# A nanobody against ribosomal protein uL23, side chain by side chain

The surface this nanobody covered on uL23, a protein of the large ribosomal subunit from Bordetella petrii, took in two helices, a short strand and the loops around them, including the C-terminal tail. All structures and binding outcomes here came from a model, and none was measured.

Target sequence: MNAERLMQVILAPVVTEKATFVAEKNQQIAFRVVADATKPEIKAAVELLFKVQVESVQVLNRKGKVKRFGRFVGRRRSERKAYVALKEGQEIDFAEVK

Starting nanobody: EVQLLESGGGEVQPGGSLRLSCAASGFTYGFLSSSWYRQAPGKQREWVSVIFSDGETEYAESVKGRFTISRDNAKNTLYLQMSSLRAEDTAVYYCAKKGARFEGDSSRLVDYWGQGTLVTVKP

Computed backbone of the complex, before any changes:
């Protein structure tokens, strides 16, 4: 398990007011992650950075769209998202990090 | 805005010791991780050490047993105690901290960097 790698896996969390008042059941938190992240890496990274216990990880890829600009063709970046379920009673609170 | 300022670099003989400091200011939330990196002339920047929000630490293999990362949360200061220094430790040392940034309805993780402090170990 490479700590340097794990520090770079998570790119962006989803943080809302409702997410900070976690119910006891099955809440998932969405994270944008690097394109080659695996489920075990995502679990380890979330646990390491946020100091929580992860119950499950589901990953989804969103392919970048091909775009045309006159005679030029470009492509939007692909996105990889992870939906992470925390162990019951766990939450991530960015305001409590010291 | 978040600012990181390194200090404590200098010239030292092989086998010597130095303690680097990184003072943080301008932040609203704490950091998920605080790290030291270094870059020798003509080389890529390399990771040296990290301390996480709960105090857990990790080290690059090349510095284990010689370097100790620590922090003083009351002073918002990160430290790197370096001992048994070698010529190959000569580099600019950078403080880097990972934090959350909130912009309207969105958030992201951002790496903040200091300007660096030079450590020179004489041959």
């Amino acid at each position: 398990m490479n700590a340097e790698r794990l520090m770079q896996v998570i790119l962006a969390p989803v943080v809302t007011e409702k997410a900070t008042f976690v119910a006891e059941k099955n809440q998932q938190i969405a994270f944008r992650v690097v394109a080659d992240a695996t489920k075990p890496e995502i679990k380890a990274a979330v646990e390491l950075l946020f100091k929580v216990q992860v119950e499950s990880v589901q990953v989804l890829n969103r392919k970048g769209k091909v775009k045309r600009f006159g005679r030029f063709v470009g492509r939007r970046r692909s996105e990889r998202k992870a939906y992470v379920a925390l162990k019951e009673g766990q939450e991530i609170d960015f305001a409590e990090v010291k | 805005e978040v600012q990181l300022l390194e200090s404590g670099g200098g010239e030292v003989q092989p086998g010597g010791s130095l303690r680097l400091s990184c003072a943080a200011s301008g932040f609203t939330y704490g950091f998920l991780s605080s790290s030291w990196y270094r870059q020798a002339p003509g080389k890529q920047r390399e990771w040296v050490s990290v301390i996480f929000s709960d105090g857990e630490t990790e080290y690059a293999e090349s510095v284990k047993g010689r370097f100790t990362i620590s922090r003083d949360n009351a002073k918002n200061t990160l430290y790197l105690q370096m001992s048994s220094l070698r010529a190959e430790d000569t580099a600019v040392y950078y403080c880097a901290k990972k934090g959350a940034r909130f912009e309207g309805d969105s958030s992201r993780l951002v790496d903040y960097w200091g300007q660096g402090t030079l450590v020179t170990v004489k041959p």

Each design made one change to the template, meaning the best design up to that point. Residues are numbered sequentially along each chain, without an antibody numbering scheme, and CDR1, CDR2 and CDR3 are the nanobody's three binding loops.

## CDR1 and CDR2 against the helices and tail

Ser53Tyr, in CDR2, was predicted to bind more weakly than the starting template. The serine only grazed target Leu49, Lys51, Val97 and Lys98, and with tyrosine the model could not place the nanobody reliably. A rigid ring may have been hard to fit between helix and tail.

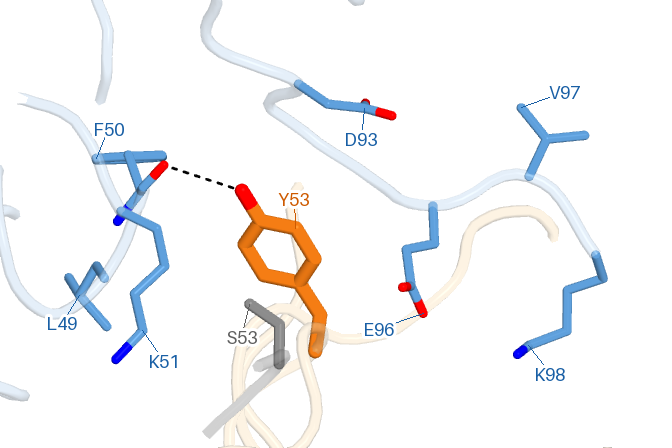
Ser53Tyr, with the old side chain in gray, the new one in orange and target residues, including Leu49, Lys51 and Val97, in blue. Dashes in these pictures mark polar contacts in a single prediction; some don't hold up in repeat predictions, and the text doesn't count them.

With Leu32Thr in CDR1, computed binding went down. Leucine had rested against target Phe50 and Val97, linking hydrophobic residues from a helix and the tail. The design gave no dependable complex, but the shorter, more polar threonine was probably a poor substitute in that role.

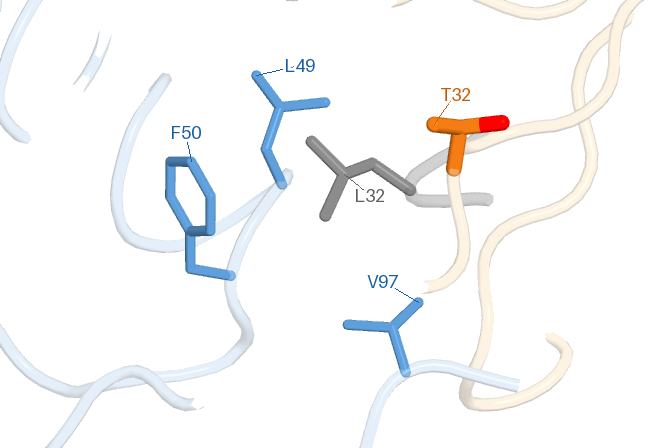
Leu32Thr laid onto the template's pose, beside target Leu49, Phe50 and Val97.

Ser35Leu, at the end of CDR1, was a predicted loss. The serine made only slight contact with target Met7. Although leucine is chemically a good partner for methionine, the binding geometry became uncertain, perhaps because there was no room for the larger side chain.

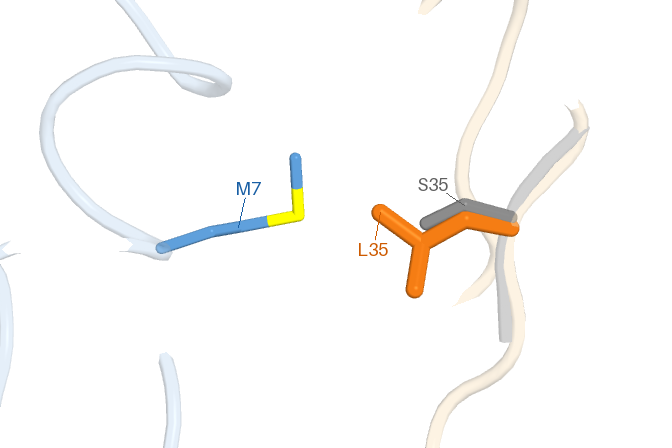
Ser35Leu superimposed on the template's pose, next to target Met7.

Back in CDR2, Ser53Glu was predicted to be damaging. It put a negative charge where serine had brushed target Lys51 and Lys98, yet no trustworthy arrangement emerged to show a salt bridge. Nearby lysines were not enough to make an acid useful here.

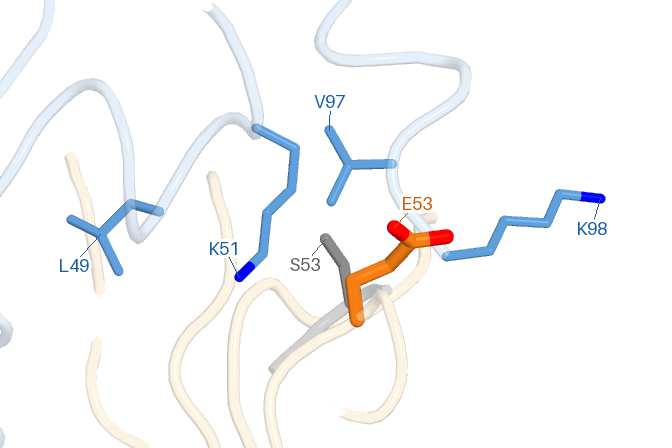
Ser53Glu among target Leu49, Lys51, Val97 and Lys98.

## The rim near target Gln8 and Lys98

Predicted binding was weaker with Asp111Thr, in CDR3. The aspartate hardly reached target Gln8, and the threonine design had no well-defined position on the target. So faint a contact does not explain the result, though the aspartate may have helped shape its own loop.

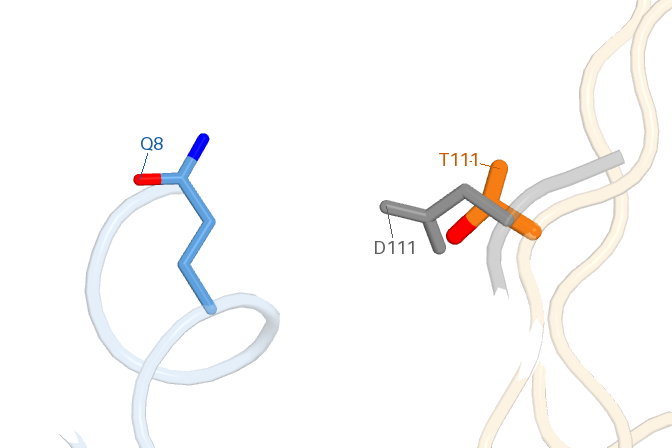
Asp111Thr near target Gln8.

Phe31Val, in CDR1, also lowered computed binding. Phenylalanine only skimmed target Val97 and Lys98, and valine's contacts could not be established. The large ring might have supported CDR1 in a way that a small, branched side chain could not.

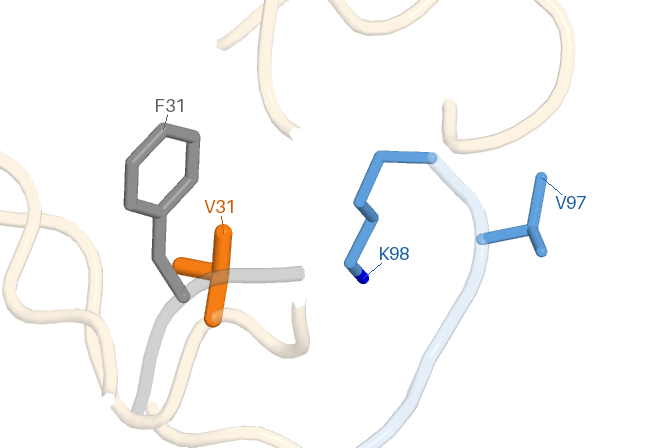
Phe31Val beside target Val97 and Lys98.

## The strand and the neighboring hydrophobic surface

The CDR3 change Leu109Val brought a predicted loss. Leucine lay against Ile10, Leu11 and Pro13 on the target's strand, while its backbone hydrogen-bonded to that of Leu11. The valine design could not be placed with confidence. Valine is hydrophobic too, but is shorter and branches next to the backbone, which may have spoiled the fit.

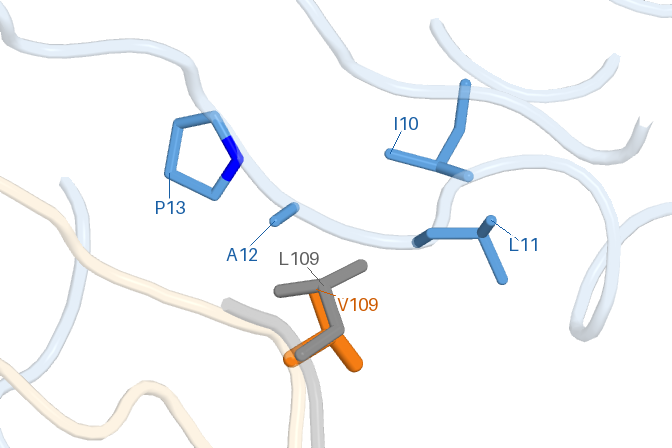
Leu109Val at target Ile10, Leu11, Ala12 and Pro13.

Leu109Trp was likewise predicted to bind more weakly. Leucine's packing and backbone bond along the strand gave way to an uncertain complex. Tryptophan offers more nonpolar surface, but its broad double ring was plausibly too bulky for a place where two backbones met.

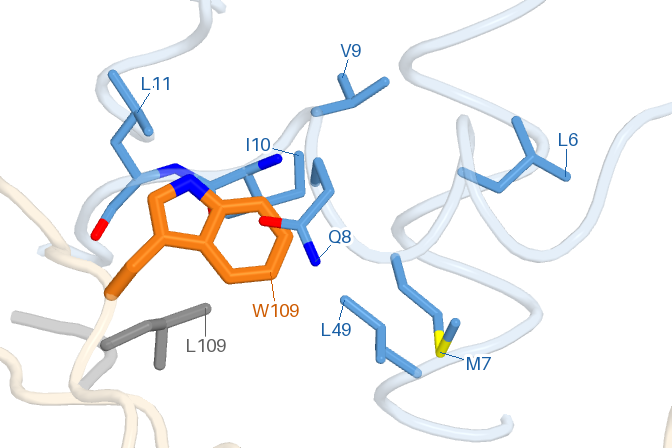
Leu109Trp overlaid on the template's pose, with target residues Leu6 through Leu11 and Leu49.

In CDR1, Leu32Arg sent computed binding down. No reliable pose showed what became of the contacts with target Phe50 and Val97. Arginine has ample reach, so the likelier problem was bringing a charged group against two nonpolar side chains.

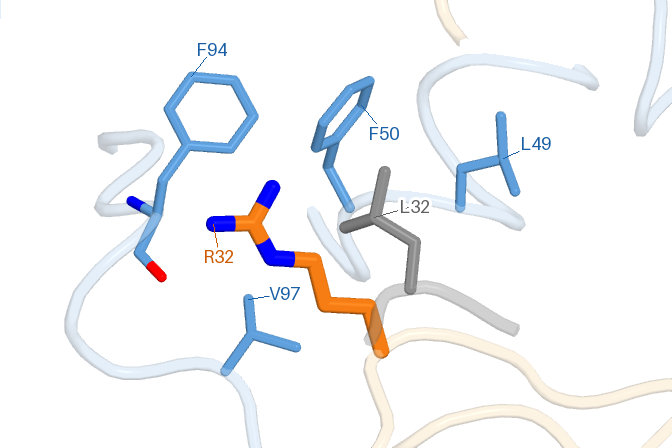
Leu32Arg laid onto the template's pose, near target Phe50, Phe94 and Val97.

Trimming the same residue with Leu32Ala was predicted to be damaging as well. The model left this complex unsettled, but a lone methyl group could hardly span target Phe50 and Val97 as leucine had. Being nonpolar was apparently not sufficient.

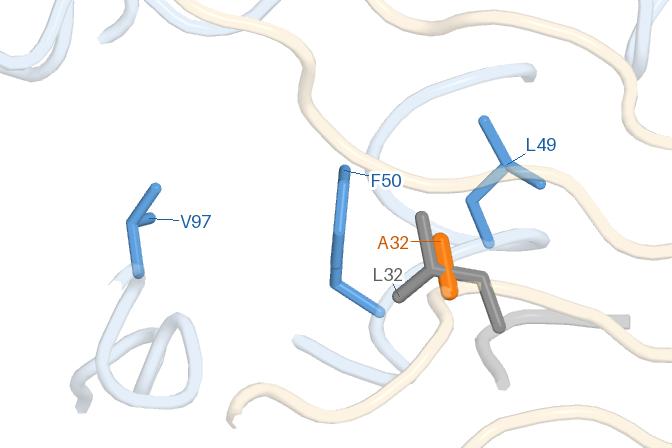
Leu32Ala facing target Leu49, Phe50 and Val97.

For Leu109Thr, predicted binding was weaker. Threonine has roughly valine's shape, with a hydroxyl replacing one methyl, so it probably offered target Ile10, Leu11 and Pro13 less reach and less hydrophobic surface than leucine had. Its own contacts remained uncertain.

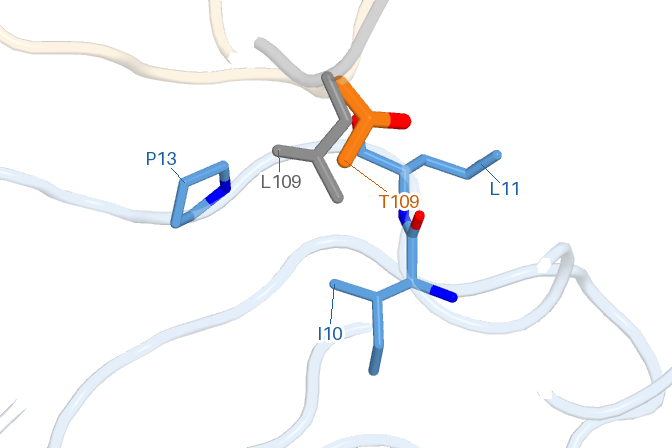
Leu109Thr superimposed on the template's pose, against target Ile10, Leu11 and Pro13.

Val50Met, in CDR2, came out as a predicted loss. Valine sat against target Met7, as did the nanobody's Trp47 and Phe52. A longer side chain may have crowded this cluster, although there was no dependable structure in which to check.

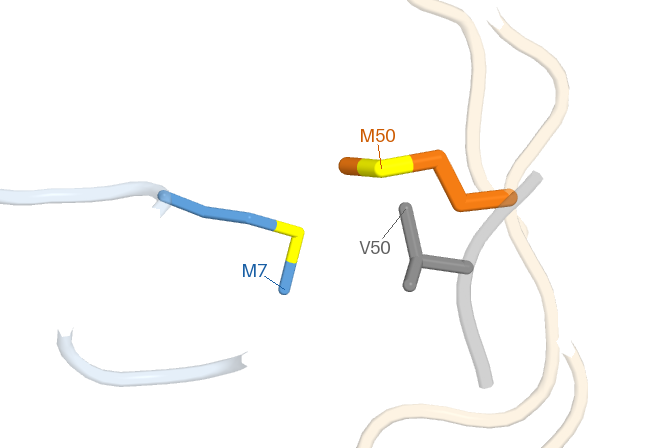
Val50Met next to target Met7.

Computed binding also fell with Leu32Gln. Glutamine is near leucine in size but would present a polar amide to target Phe50 and Val97, and no convincing complex was found. Together with threonine, arginine and alanine, it suggested that this position needed both bulk and hydrophobic character. The starting nanobody was still the template.

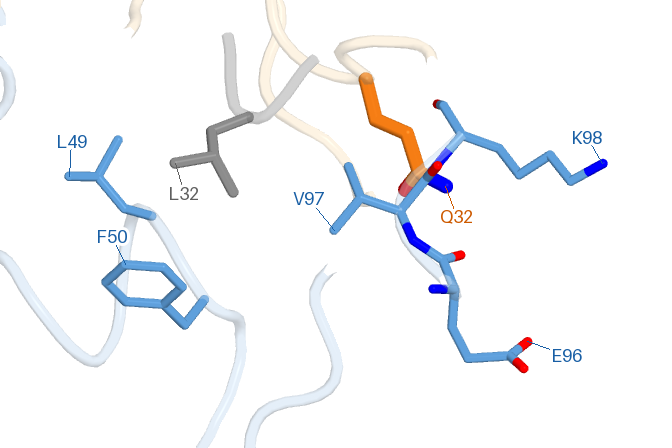
Leu32Gln overlaid on the template's pose, with target Leu49, Phe50 and Glu96 through Lys98.

## The N-terminal helix and the C-terminal tail

Glu58His, in CDR2, produced a large predicted gain and became the template. Histidine leaned on target Ala3 just as glutamate had, and elsewhere the backbone hydrogen bond between nanobody Gly30 and target Val97 disappeared, so the contacts do not account for the gain. One possibility is that removing a negative charge helped near a helix that carries target Glu4.

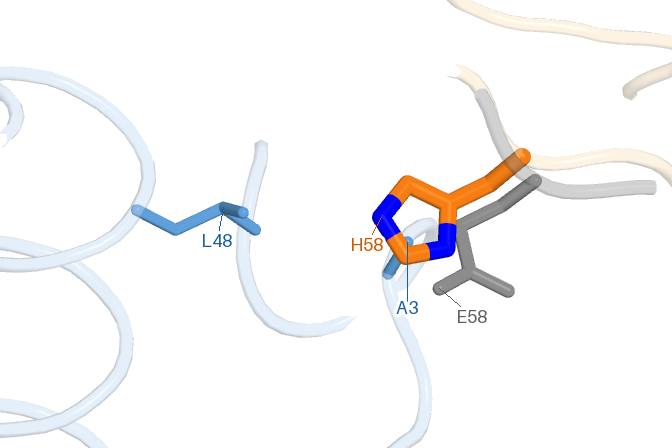
Glu58His with target Ala3 and Leu48.

Added to that template, Tyr29Gly in CDR1 was predicted to be advantageous and was carried forward. The tyrosine, which had contacted target Ala95 at the start, lay against Val97 in the template, whereas glycine scarcely reached Glu96.

Other residues took up the tail. Nanobody Phe31 now pressed against target Val97, nanobody Ala100 formed a backbone-to-backbone hydrogen bond with the same valine, and nanobody Phe102 met target Glu96. Removing the ring, or making CDR1 more flexible, may have let the tail settle against CDR1 and CDR3 together.

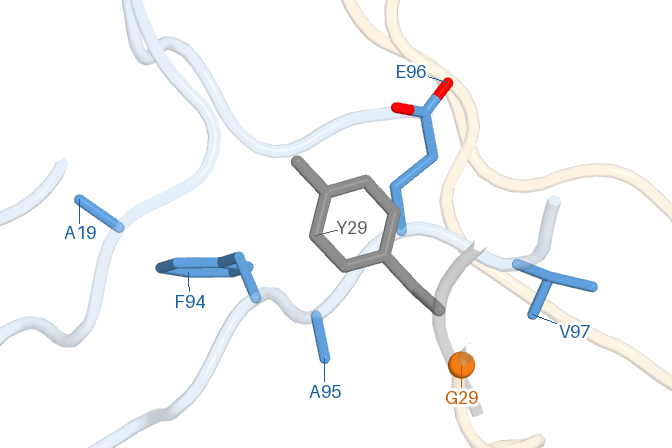
Tyr29Gly beside the target's tail, from Phe94 to Val97.

## Around target Lys51 and along the strand

On the template carrying His58 and Gly29, Ser53Lys was predicted to be tolerated, with binding about unchanged, and was not kept. Serine had lightly touched target Leu49 and Lys51. Lysine lay against target Phe50 and hydrogen-bonded to the backbone of Asp93, while nanobody Phe102 picked up target Pro13.

The cost of immobilizing and partly burying a lysine may have offset these contacts. Its flexibility and positive charge might suit the site better than tyrosine or glutamate, but those were tried on a different template.

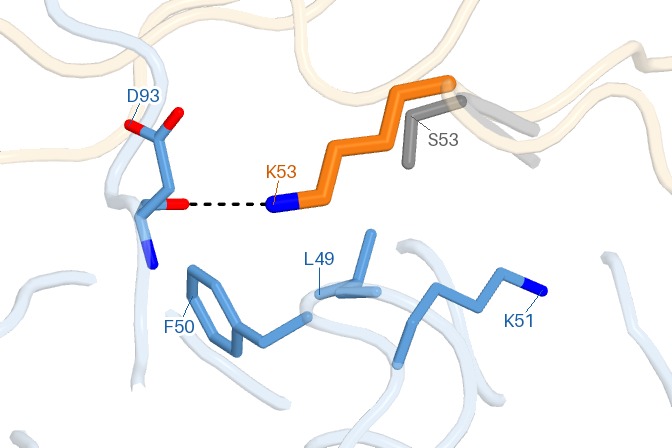
Ser53Lys among target Leu49, Phe50, Lys51 and Asp93.

With Leu109Ile, computed binding went down sharply. Isoleucine kept the contact with target Pro13 and added Ala12, but gave up Ile10 and Leu11, along with the backbone hydrogen bond. At the tail, nanobody Phe31 and Phe102 lost their packing against target Val97 and Glu96, respectively.

Because leucine and isoleucine are isomers, the likely cause was shape. Like valine and threonine, isoleucine branches at its first side-chain carbon, which may have kept CDR3 from lying properly along the strand.

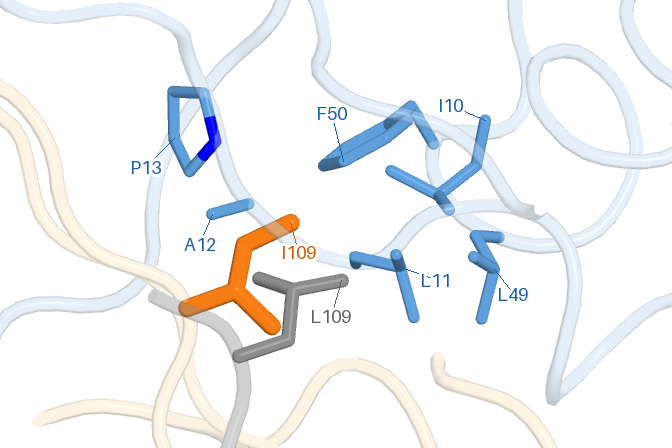
Leu109Ile with target Ile10 through Pro13, Leu49 and Phe50.

Glu56Thr, in CDR2, was predicted to bind far more weakly than the template. Glutamate had formed a salt bridge with target Lys51, which the short, neutral threonine could not reproduce, and the model no longer settled on a binding pose. That charge pair probably helped anchor CDR2.

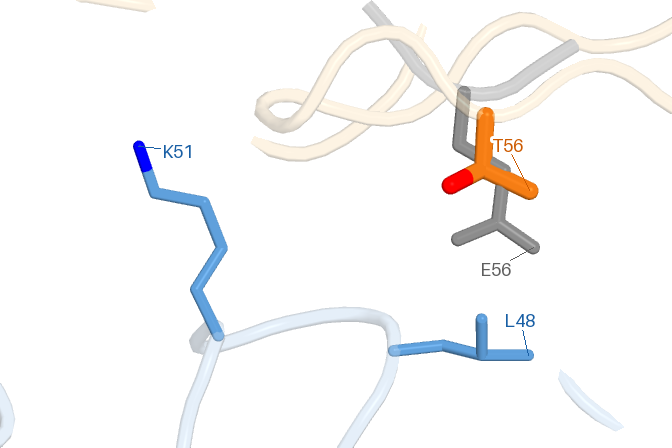
Glu56Thr near target Leu48 and Lys51.

## The whole interface

The best design overall was Tyr29Gly/Glu58His. Its predicted binding was far stronger than that of the starting nanobody, although confidence in the modelled interface was only moderate.

Final nanobody: EVQLLESGGGEVQPGGSLRLSCAASGFTGGFLSSSWYRQAPGKQREWVSVIFSDGETHYAESVKGRFTISRDNAKNTLYLQMSSLRAEDTAVYYCAKKGARFEGDSSRLVDYWGQGTLVTVKP

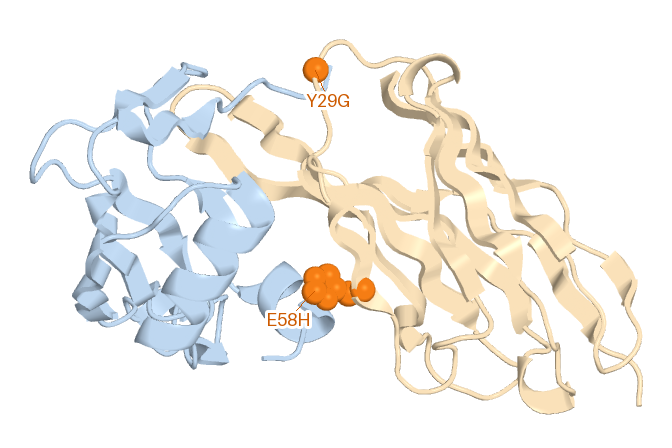
The final complex, with the target in pale blue, the nanobody in pale orange and the Tyr29Gly/Glu58His changes as orange spheres.

Against this target, the predictions favored closely fitted hydrophobic side chains. Binder position 109 wanted leucine, packed on the target's strand with a backbone bond to Leu11, and position 32 wanted a sizeable nonpolar residue such as leucine against target Phe50. A compact valine at position 50, with the aromatic Trp47 and Phe52, covered target Met7.

Around that core, the predictions favored an acidic partner for target Lys51 at binder position 56, alongside Asp54, and histidine over glutamate at position 58. Glycine was preferred to tyrosine at position 29, with the binder's Phe31, Ala100 and Phe102 holding the target's tail.

They argued against isoleucine, valine, threonine or tryptophan at binder position 109, small or polar residues at 32, added bulk at 35 or 50, and tyrosine or glutamate at 53. They also favored keeping Phe31 and Asp111, even though both had only slight contact with the target at the start.